Client: The target is a bacterial IS3/IS911 family transposase protein: MAKPYPQEFRDDVVAVARQGQASLKQIAKDFGISEGSLTNWMKQADIEDGRRPGLNDADRAELRELKKRNRLLEQENEVLRRAAAYLSQANLPGK

The starting minibinder is: SKERAEALATFKQLKKEQAANIAILEQLKKEPKEVVDSGGSDKKKKASFADFAKRADAAQKSFLALGKKIDALEVKADEKSQ

Predicted starting complex, target first:
Amino acid sequence: MAKPYPQEFRDDVVAVARQGQASLKQIAKDFGISEGSLTNWMKQADIEDGRRPGLNDADRAELRELKKRNRLLEQENEVLRRAAAYLSQANLPGK
Amino acid sequence: SKERAEALATFKQLKKEQAANIAILEQLKKEPKEVVDSGGSDKKKKASFADFAKRADAAQKSFLALGKKIDALEVKADEKSQ
């Protein structure tokens, strides 16, 4: 069984392969790995990247948190906006 | 993975817009106290609250626009269910 390559090395090789400057066979030769390893790494990267168009599971979780935070901003500002509009137009007794 | 690069760029832009909106809200949250503490007449305070309300309304439009952009990205990300 071949020793595992560091994830950073795998990511770098996949990034080079995705540039489309050379065949996968040539890239595997240049980096001293088997073409089968490169193909497997490309397949796994595509699965991770392609689970949903453009966003992986971690990105989608972060998007949900962004959505929650934005809804809170809208709610807080709406309270402030309505109170200020009321105060700007109300006949305030002795104030 | 052109689609992924575009989605990540959009997401990065939305995070920047949210950070700007947070800063706007934090500033607006301070202004009612400043109006009260200014010590002006009732007429001056009403004018200050009217100005604040206009700026809060403008900010709300920006917050709603960001919400629509977030929803659009979320819908696009969900178009192909697993």

Consultant: Every structure and binding outcome here is computed rather than measured.

Client: I wonder if you could help me understand how the binder replacements p.Lys29Tyr and p.Ala77Glu affect recognition of the target.

Consultant: Predicted recognition looks essentially the same, so the starting design remains the template, meaning the best design so far. Binder Tyr29 rests on target Leu80, which the lysine only grazes. Binder Glu77 keeps alanine's contact with target Leu55 and adds hydrogen bonds and a salt bridge to target Arg60. These additions bring no evident benefit.

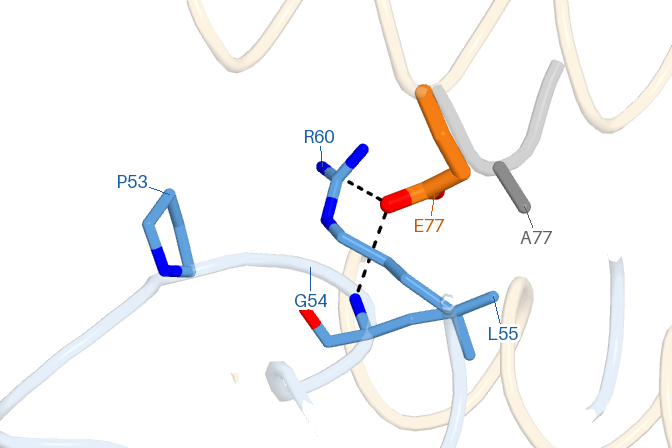
The replacement p.Ala77Glu, with the old side chain gray, the new one orange, and target Pro53, Gly54, Leu55 and Arg60 blue. Each close-up shows one of several predicted models, with close polar atoms joined by dashes; the discussion ignores those that don't recur across predictions.

Client: Are p.Lys46Arg and p.Gln60Ile likely to make the binder stickier?

Consultant: No, it is predicted to be less sticky, and both are dropped. In the template, binder Lys46 touches target Ser88 and Ala90, while binder Gln60 hydrogen-bonds to target Asn77 and the Glu74 backbone. Isoleucine's side chain cannot make those bonds, but the variant has no reliable modelled placement, so the cause stays uncertain.

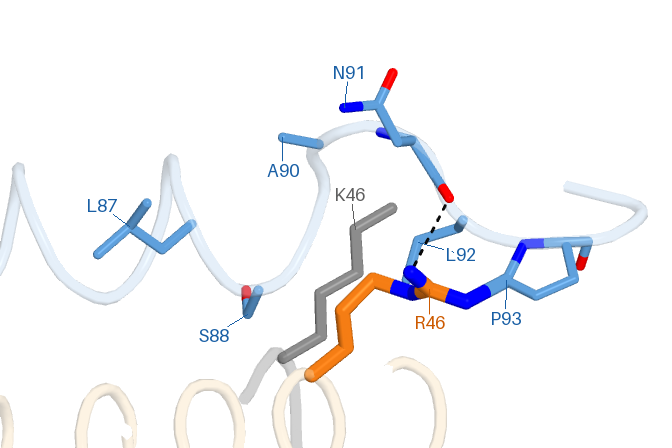
The replacement p.Lys46Arg, with target Leu87, Ser88 and Ala90.

Client: Explain how p.Ala77Met changes binding.

Consultant: It leaves predicted binding as is, and the template stands. Binder Met77 reaches beyond target Leu55 to Arg60 and Leu63, but binder Leu73 loses its contact with target Leu55. The longer side chain may simply redistribute the packing.

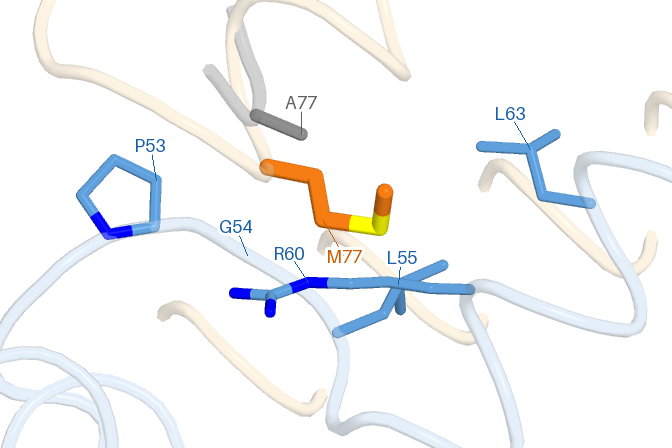
The replacement p.Ala77Met, with target Leu55, Arg60 and Leu63.

Client: Does p.Arg4Tyr undermine what the template already does well?

Consultant: No, it is predicted to build on it, and Tyr4 joins the template. Binder Arg4 lies against target Gly54 and forms a salt bridge with Asp59. Tyrosine instead packs against target Ile47 and Leu55 and hydrogen-bonds to Asn56 and Asp59. A sizeable uncharged side chain may suit this partly hydrophobic loop region better.

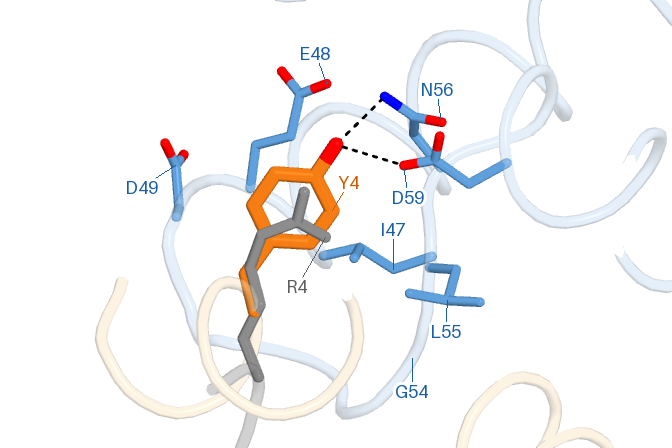
The replacement p.Arg4Tyr, with target Ile47, Leu55, Asn56 and Asp59.

Client: What's the likely effect of p.Asp57Glu?

Consultant: Likely no real change in computed binding, so the template keeps Asp57. Either acid only brushes target Arg81, and the extra methylene finds no new partner.

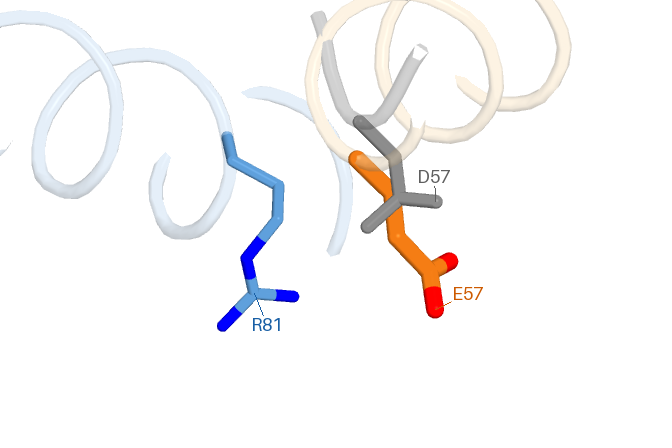
The replacement p.Asp57Glu, with target Arg81.

Client: Could you help me understand the effect of p.Gln18Phe on recognition?

Consultant: Modelled recognition looks essentially the same, and Gln18 stays. Phenylalanine keeps the contacts with target Leu66 and Arg69 and adds Asn70 and Leu73, but gives up glutamine's hydrogen bond to the Leu66 backbone. Binder Lys15 also loses contact with that leucine, so gains and losses may cancel.

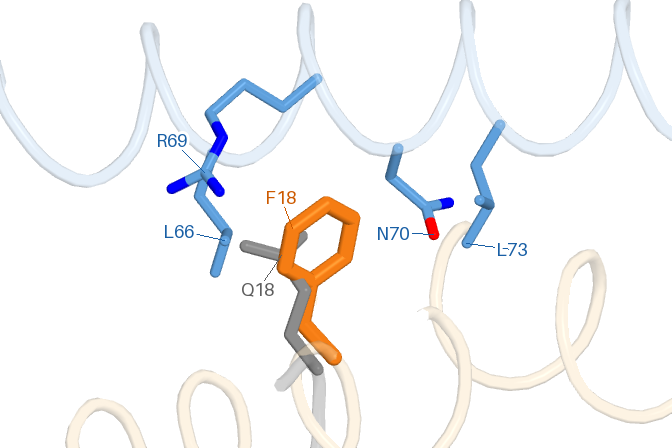
The replacement p.Gln18Phe, with target Leu66, Arg69, Asn70 and Leu73.

Client: Are p.Phe49Ile and p.Phe63Arg likely to make the binder stickier?

Consultant: No, the prediction is less sticky, so neither is kept. Binder Ile49 retains target Leu87 and Ser88 but trades Ala84 for Asn91. Binder Arg63 gains a salt bridge with target Glu74 while losing the packing against Asn77 and a backbone hydrogen bond to Asn70. Binder Glu26 also ends up near the like-charged target Glu76. Aromatic rings may fit this helix better, though the round cannot separate the two replacements.

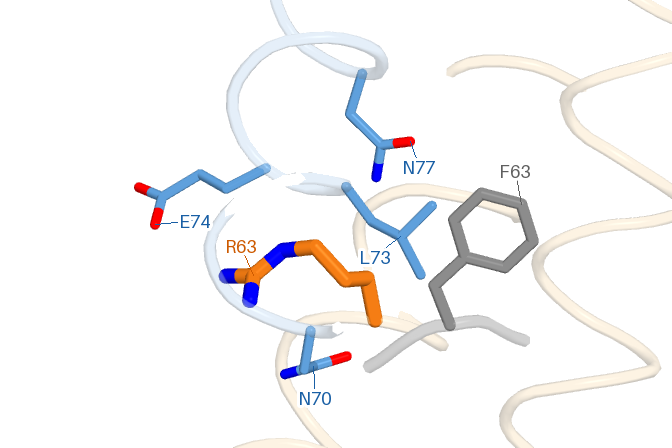
The replacement p.Phe63Arg, with target Asn70, Leu73, Glu74 and Asn77.

Client: Explain briefly how p.Tyr4Thr and p.Lys46Asn change binding.

Consultant: They erode predicted binding, and the template is unchanged. Binder Thr4 only skims target Gly54, without tyrosine's packing or hydrogen bonds. Binder Asn46 loses lysine's hold on target Ser88 and Ala90, and the binder shifts position. Shorter side chains plausibly loosen both ends of the interface, but either could be responsible.

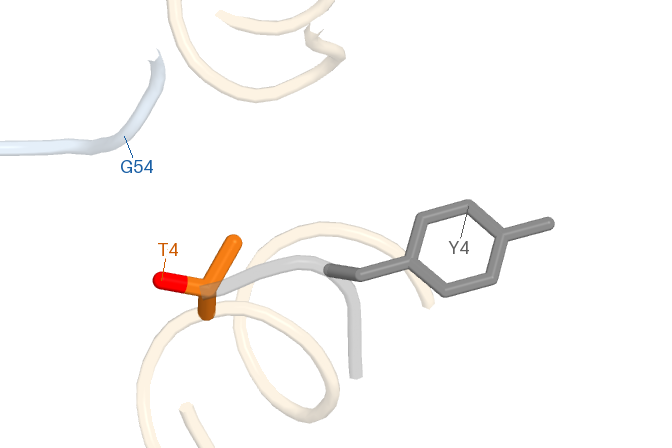
The replacement p.Tyr4Thr, with target Gly54 and the old binder overlaid on the new pose.

Client: Do p.Ser1Phe and p.Lys29His undermine what the template does well?

Consultant: Yes, they undermine predicted binding severely, and both are dropped. In the template, binder Ser1 hardly meets target Ile47, Glu48 and Gly50, while binder Lys29 rests on target Leu80. The variant cannot be placed with confidence, and those modest contacts do not explain so large a loss.

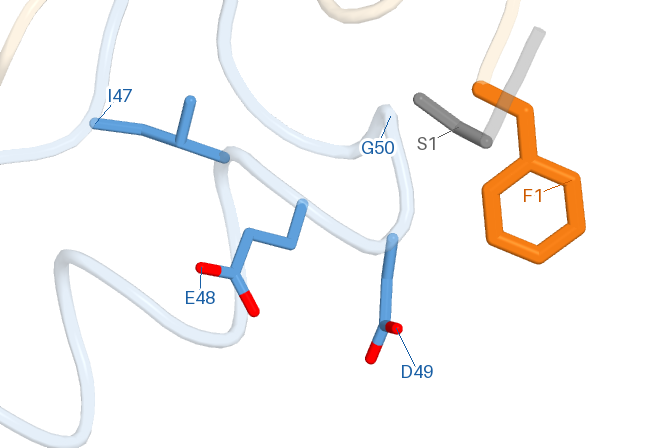
The replacement p.Ser1Phe, with target Ile47, Glu48, Asp49 and Gly50.

Client: What's the likely effect of p.Pro32Phe?

Consultant: A predicted gain in binding, so Phe32 enters the template. Binder Pro32 has no lasting contact with the target, whereas phenylalanine covers target Leu80, Ala83 and Ala84. The small alanines probably leave room for a ring to lie against the helix and bury hydrophobic surface. Removing proline may also steady the binder's first helix.

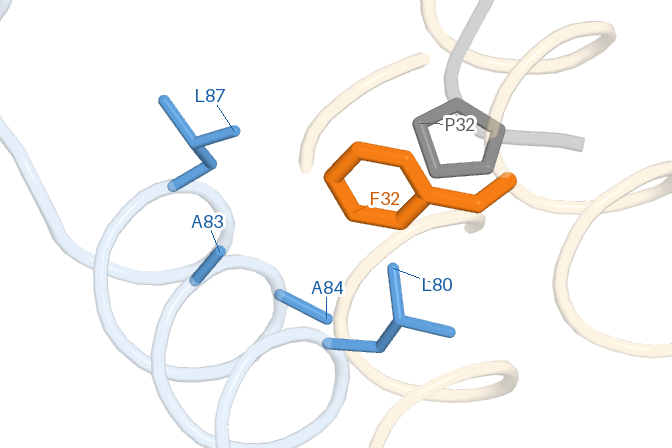
The replacement p.Pro32Phe, with target Leu80, Ala83, Ala84 and Leu87.

Client: I wonder how p.Lys80Leu affects recognition.

Consultant: Predicted recognition is essentially the same, so the template stands. Binder Lys80 leans on target Pro53, while the leucine only grazes target Asn40. Elsewhere, binder Lys45 and Lys46 pick up target Leu92, but binder Tyr4 loses its contact with target Glu48 and its hydrogen bond to Asp59, perhaps an even trade.

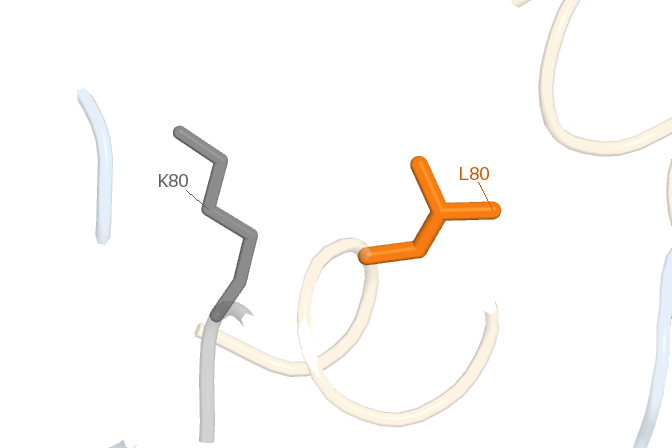
The replacement p.Lys80Leu, with the old binder overlaid on the new pose and no target residue near enough to draw.

Client: Are p.Ala53Leu and p.Asp57Tyr likely to make the binder stickier?

Consultant: No, stickiness is expected to be unchanged, and neither is carried forward. Binder Leu53 adds target Arg81 to alanine's contacts with Ala84 and Ala85, and binder Tyr57 meets that arginine as the aspartate does. Meanwhile, binder Gln60 loses its hydrogen bonds and binder Leu64 leaves target Glu74. The added bulk may come at its neighbours' expense.

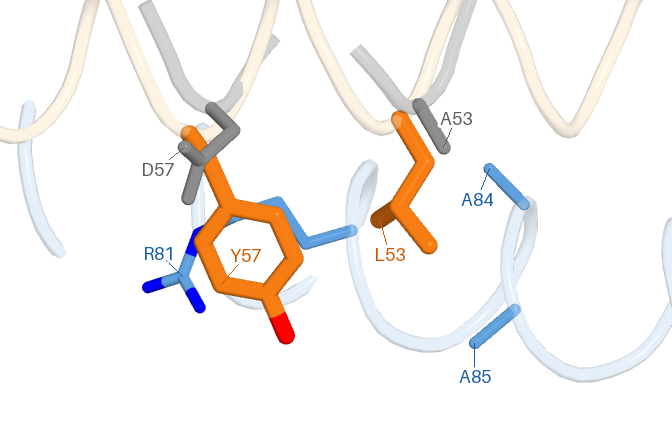
The replacements p.Ala53Leu and p.Asp57Tyr, with target Arg81, Ala84 and Ala85.

Client: How does p.Asp57Met change binding?

Consultant: It leaves modelled binding as is, and Asp57 stays. Methionine touches target Arg81 more faintly than aspartate does, while binder Lys46 gains target Leu92. Binder position 57 seems to tolerate varied chemistry, with no clear need for a negative charge.

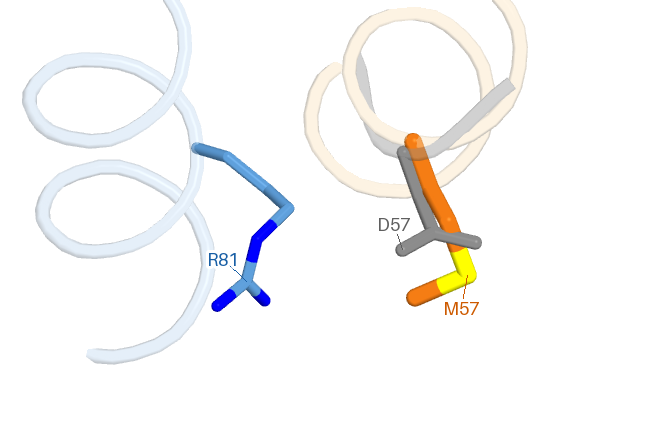
The replacement p.Asp57Met, with target Arg81.

Client: Do p.Gln18His and p.Phe63Tyr undermine the template's strengths?

Consultant: No, the variant keeps pace in the predictions, though it does not displace the template. Binder His18 gains contact with target Asn70 but loses the hydrogen bond to the Leu66 backbone. Binder Tyr63 preserves phenylalanine's contacts and adds a hydrogen bond to target Asn77. That fits the idea that the ring matters more than the hydroxyl.

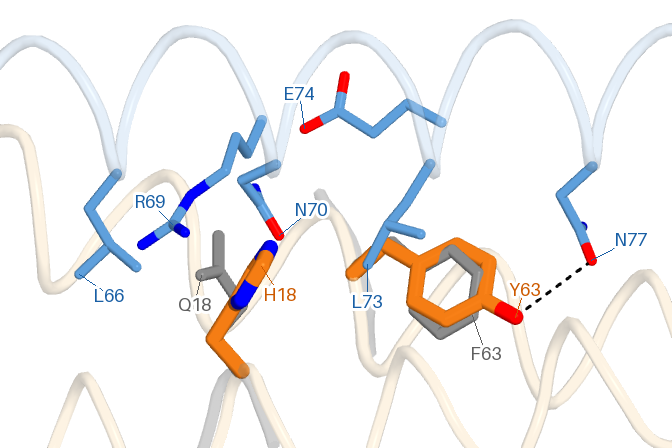
The replacements p.Gln18His and p.Phe63Tyr, with target Leu66, Arg69, Asn70, Leu73, Glu74 and Asn77.

Client: What's the likely effect of p.Phe52Ile together with p.Lys80Leu?

Consultant: Likely a gain in computed binding, and both join the template. Binder Ile52 keeps target Ala84 but releases target Leu80, while binder Phe32 extends to target Leu87. The binder's own Leu80 now lies against target Pro53 and Gly54. Since p.Lys80Leu alone makes no real difference, the gain probably needs Ile52, by itself or in combination. Its smaller side chain may let the nearby ring settle.

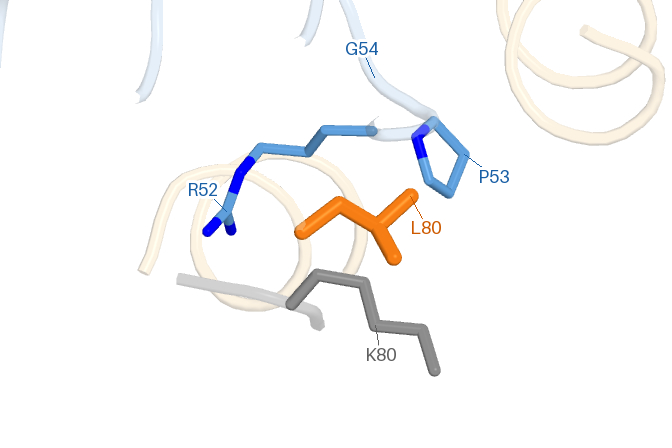
The replacement p.Lys80Leu, with target Arg52, Pro53 and Gly54.

Client: Could you help me understand what p.Leu64Lys does to recognition?

Consultant: Predicted recognition looks much the same, so Leu64 stays. Leucine packs against target Glu74, whereas lysine scarcely reaches it, and binder Asp57 loses contact with target Arg81. An opposite charge nearby does not guarantee a salt bridge.

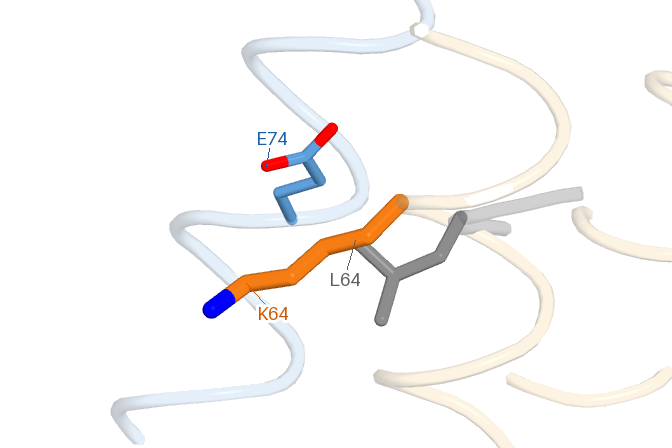
The replacement p.Leu64Lys, with target Glu74.

Client: Are p.Tyr4Ile and p.Ala59Asn likely to make the binder stickier?

Consultant: Yes, it is predicted to be stickier, and both are kept. Binder Ile4 sits on target Pro53 and Gly54, where the template's tyrosine covers Gly54 and Leu55. Binder Asn59 hydrogen-bonds to target Asn77, which alanine hardly reaches. Nonpolar packing on the loop and the new amide pairing could each help, but the round does not isolate either.

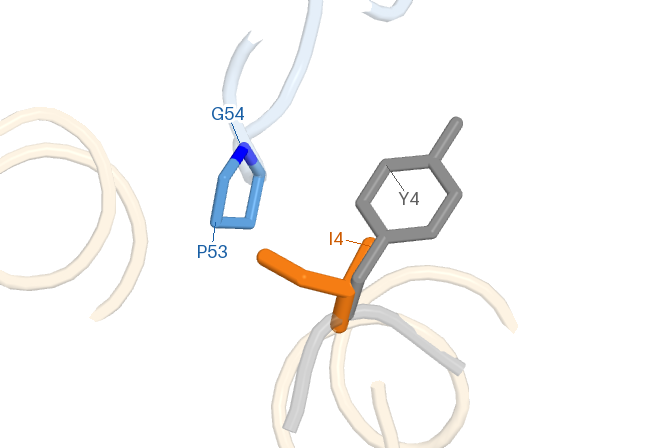
The replacement p.Tyr4Ile, with target Pro53 and Gly54 and the old binder overlaid on the new pose.

Client: Which design comes out best overall?

Consultant: The one carrying p.Arg4Ile, p.Pro32Phe, p.Phe52Ile, p.Ala59Asn and p.Lys80Leu relative to the start. Its predicted binding is far better, and its interface is modelled with confidence: SKEIAEALATFKQLKKEQAANIAILEQLKKEFKEVVDSGGSDKKKKASFADIAKRADANQKSFLALGKKIDALEVKADELSQ

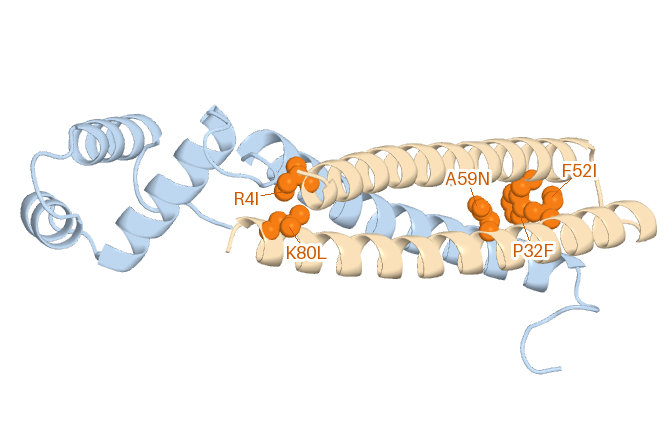
The whole final complex, with the target pale blue, the binder pale orange, and side chains that differ from the start as orange spheres.

Client: So what does this target want from a binder?

Consultant: The predictions favor two helices laying hydrophobic side chains along the target's long helix. Binder Phe11 and Ile70 cover the region around target Leu66, binder Phe63 meets target Leu73, and binder Phe49 meets target Leu87 and Ser88. A ring at binder position 32, over target Leu80, Ala83 and Ala84, gives a predicted gain on its own. At the target loop from Pro53 to Leu55, a sizeable uncharged residue at binder position 4 is favored. Binder Ile52 with Leu80, and Ile4 with Asn59, are supported as pairs.

Polar partners complete the modelled interface. The amides of binder Asn59 and Gln60 hydrogen-bond to target Asn77, binder Lys15 and Lys29 pair with target Glu62 and Glu76, and binder Asp71 and Glu74 pair with target Lys67.

The replacements tried at binder positions 18, 57, 64 and 77 offer little, even where they add contacts. The predictions disfavor giving up both rings at binder positions 49 and 63, shortening 4 and 46 together, combining Arg46 with Ile60, and above all combining Phe1 with His29. Each warning applies to the pair, since neither member is tested alone.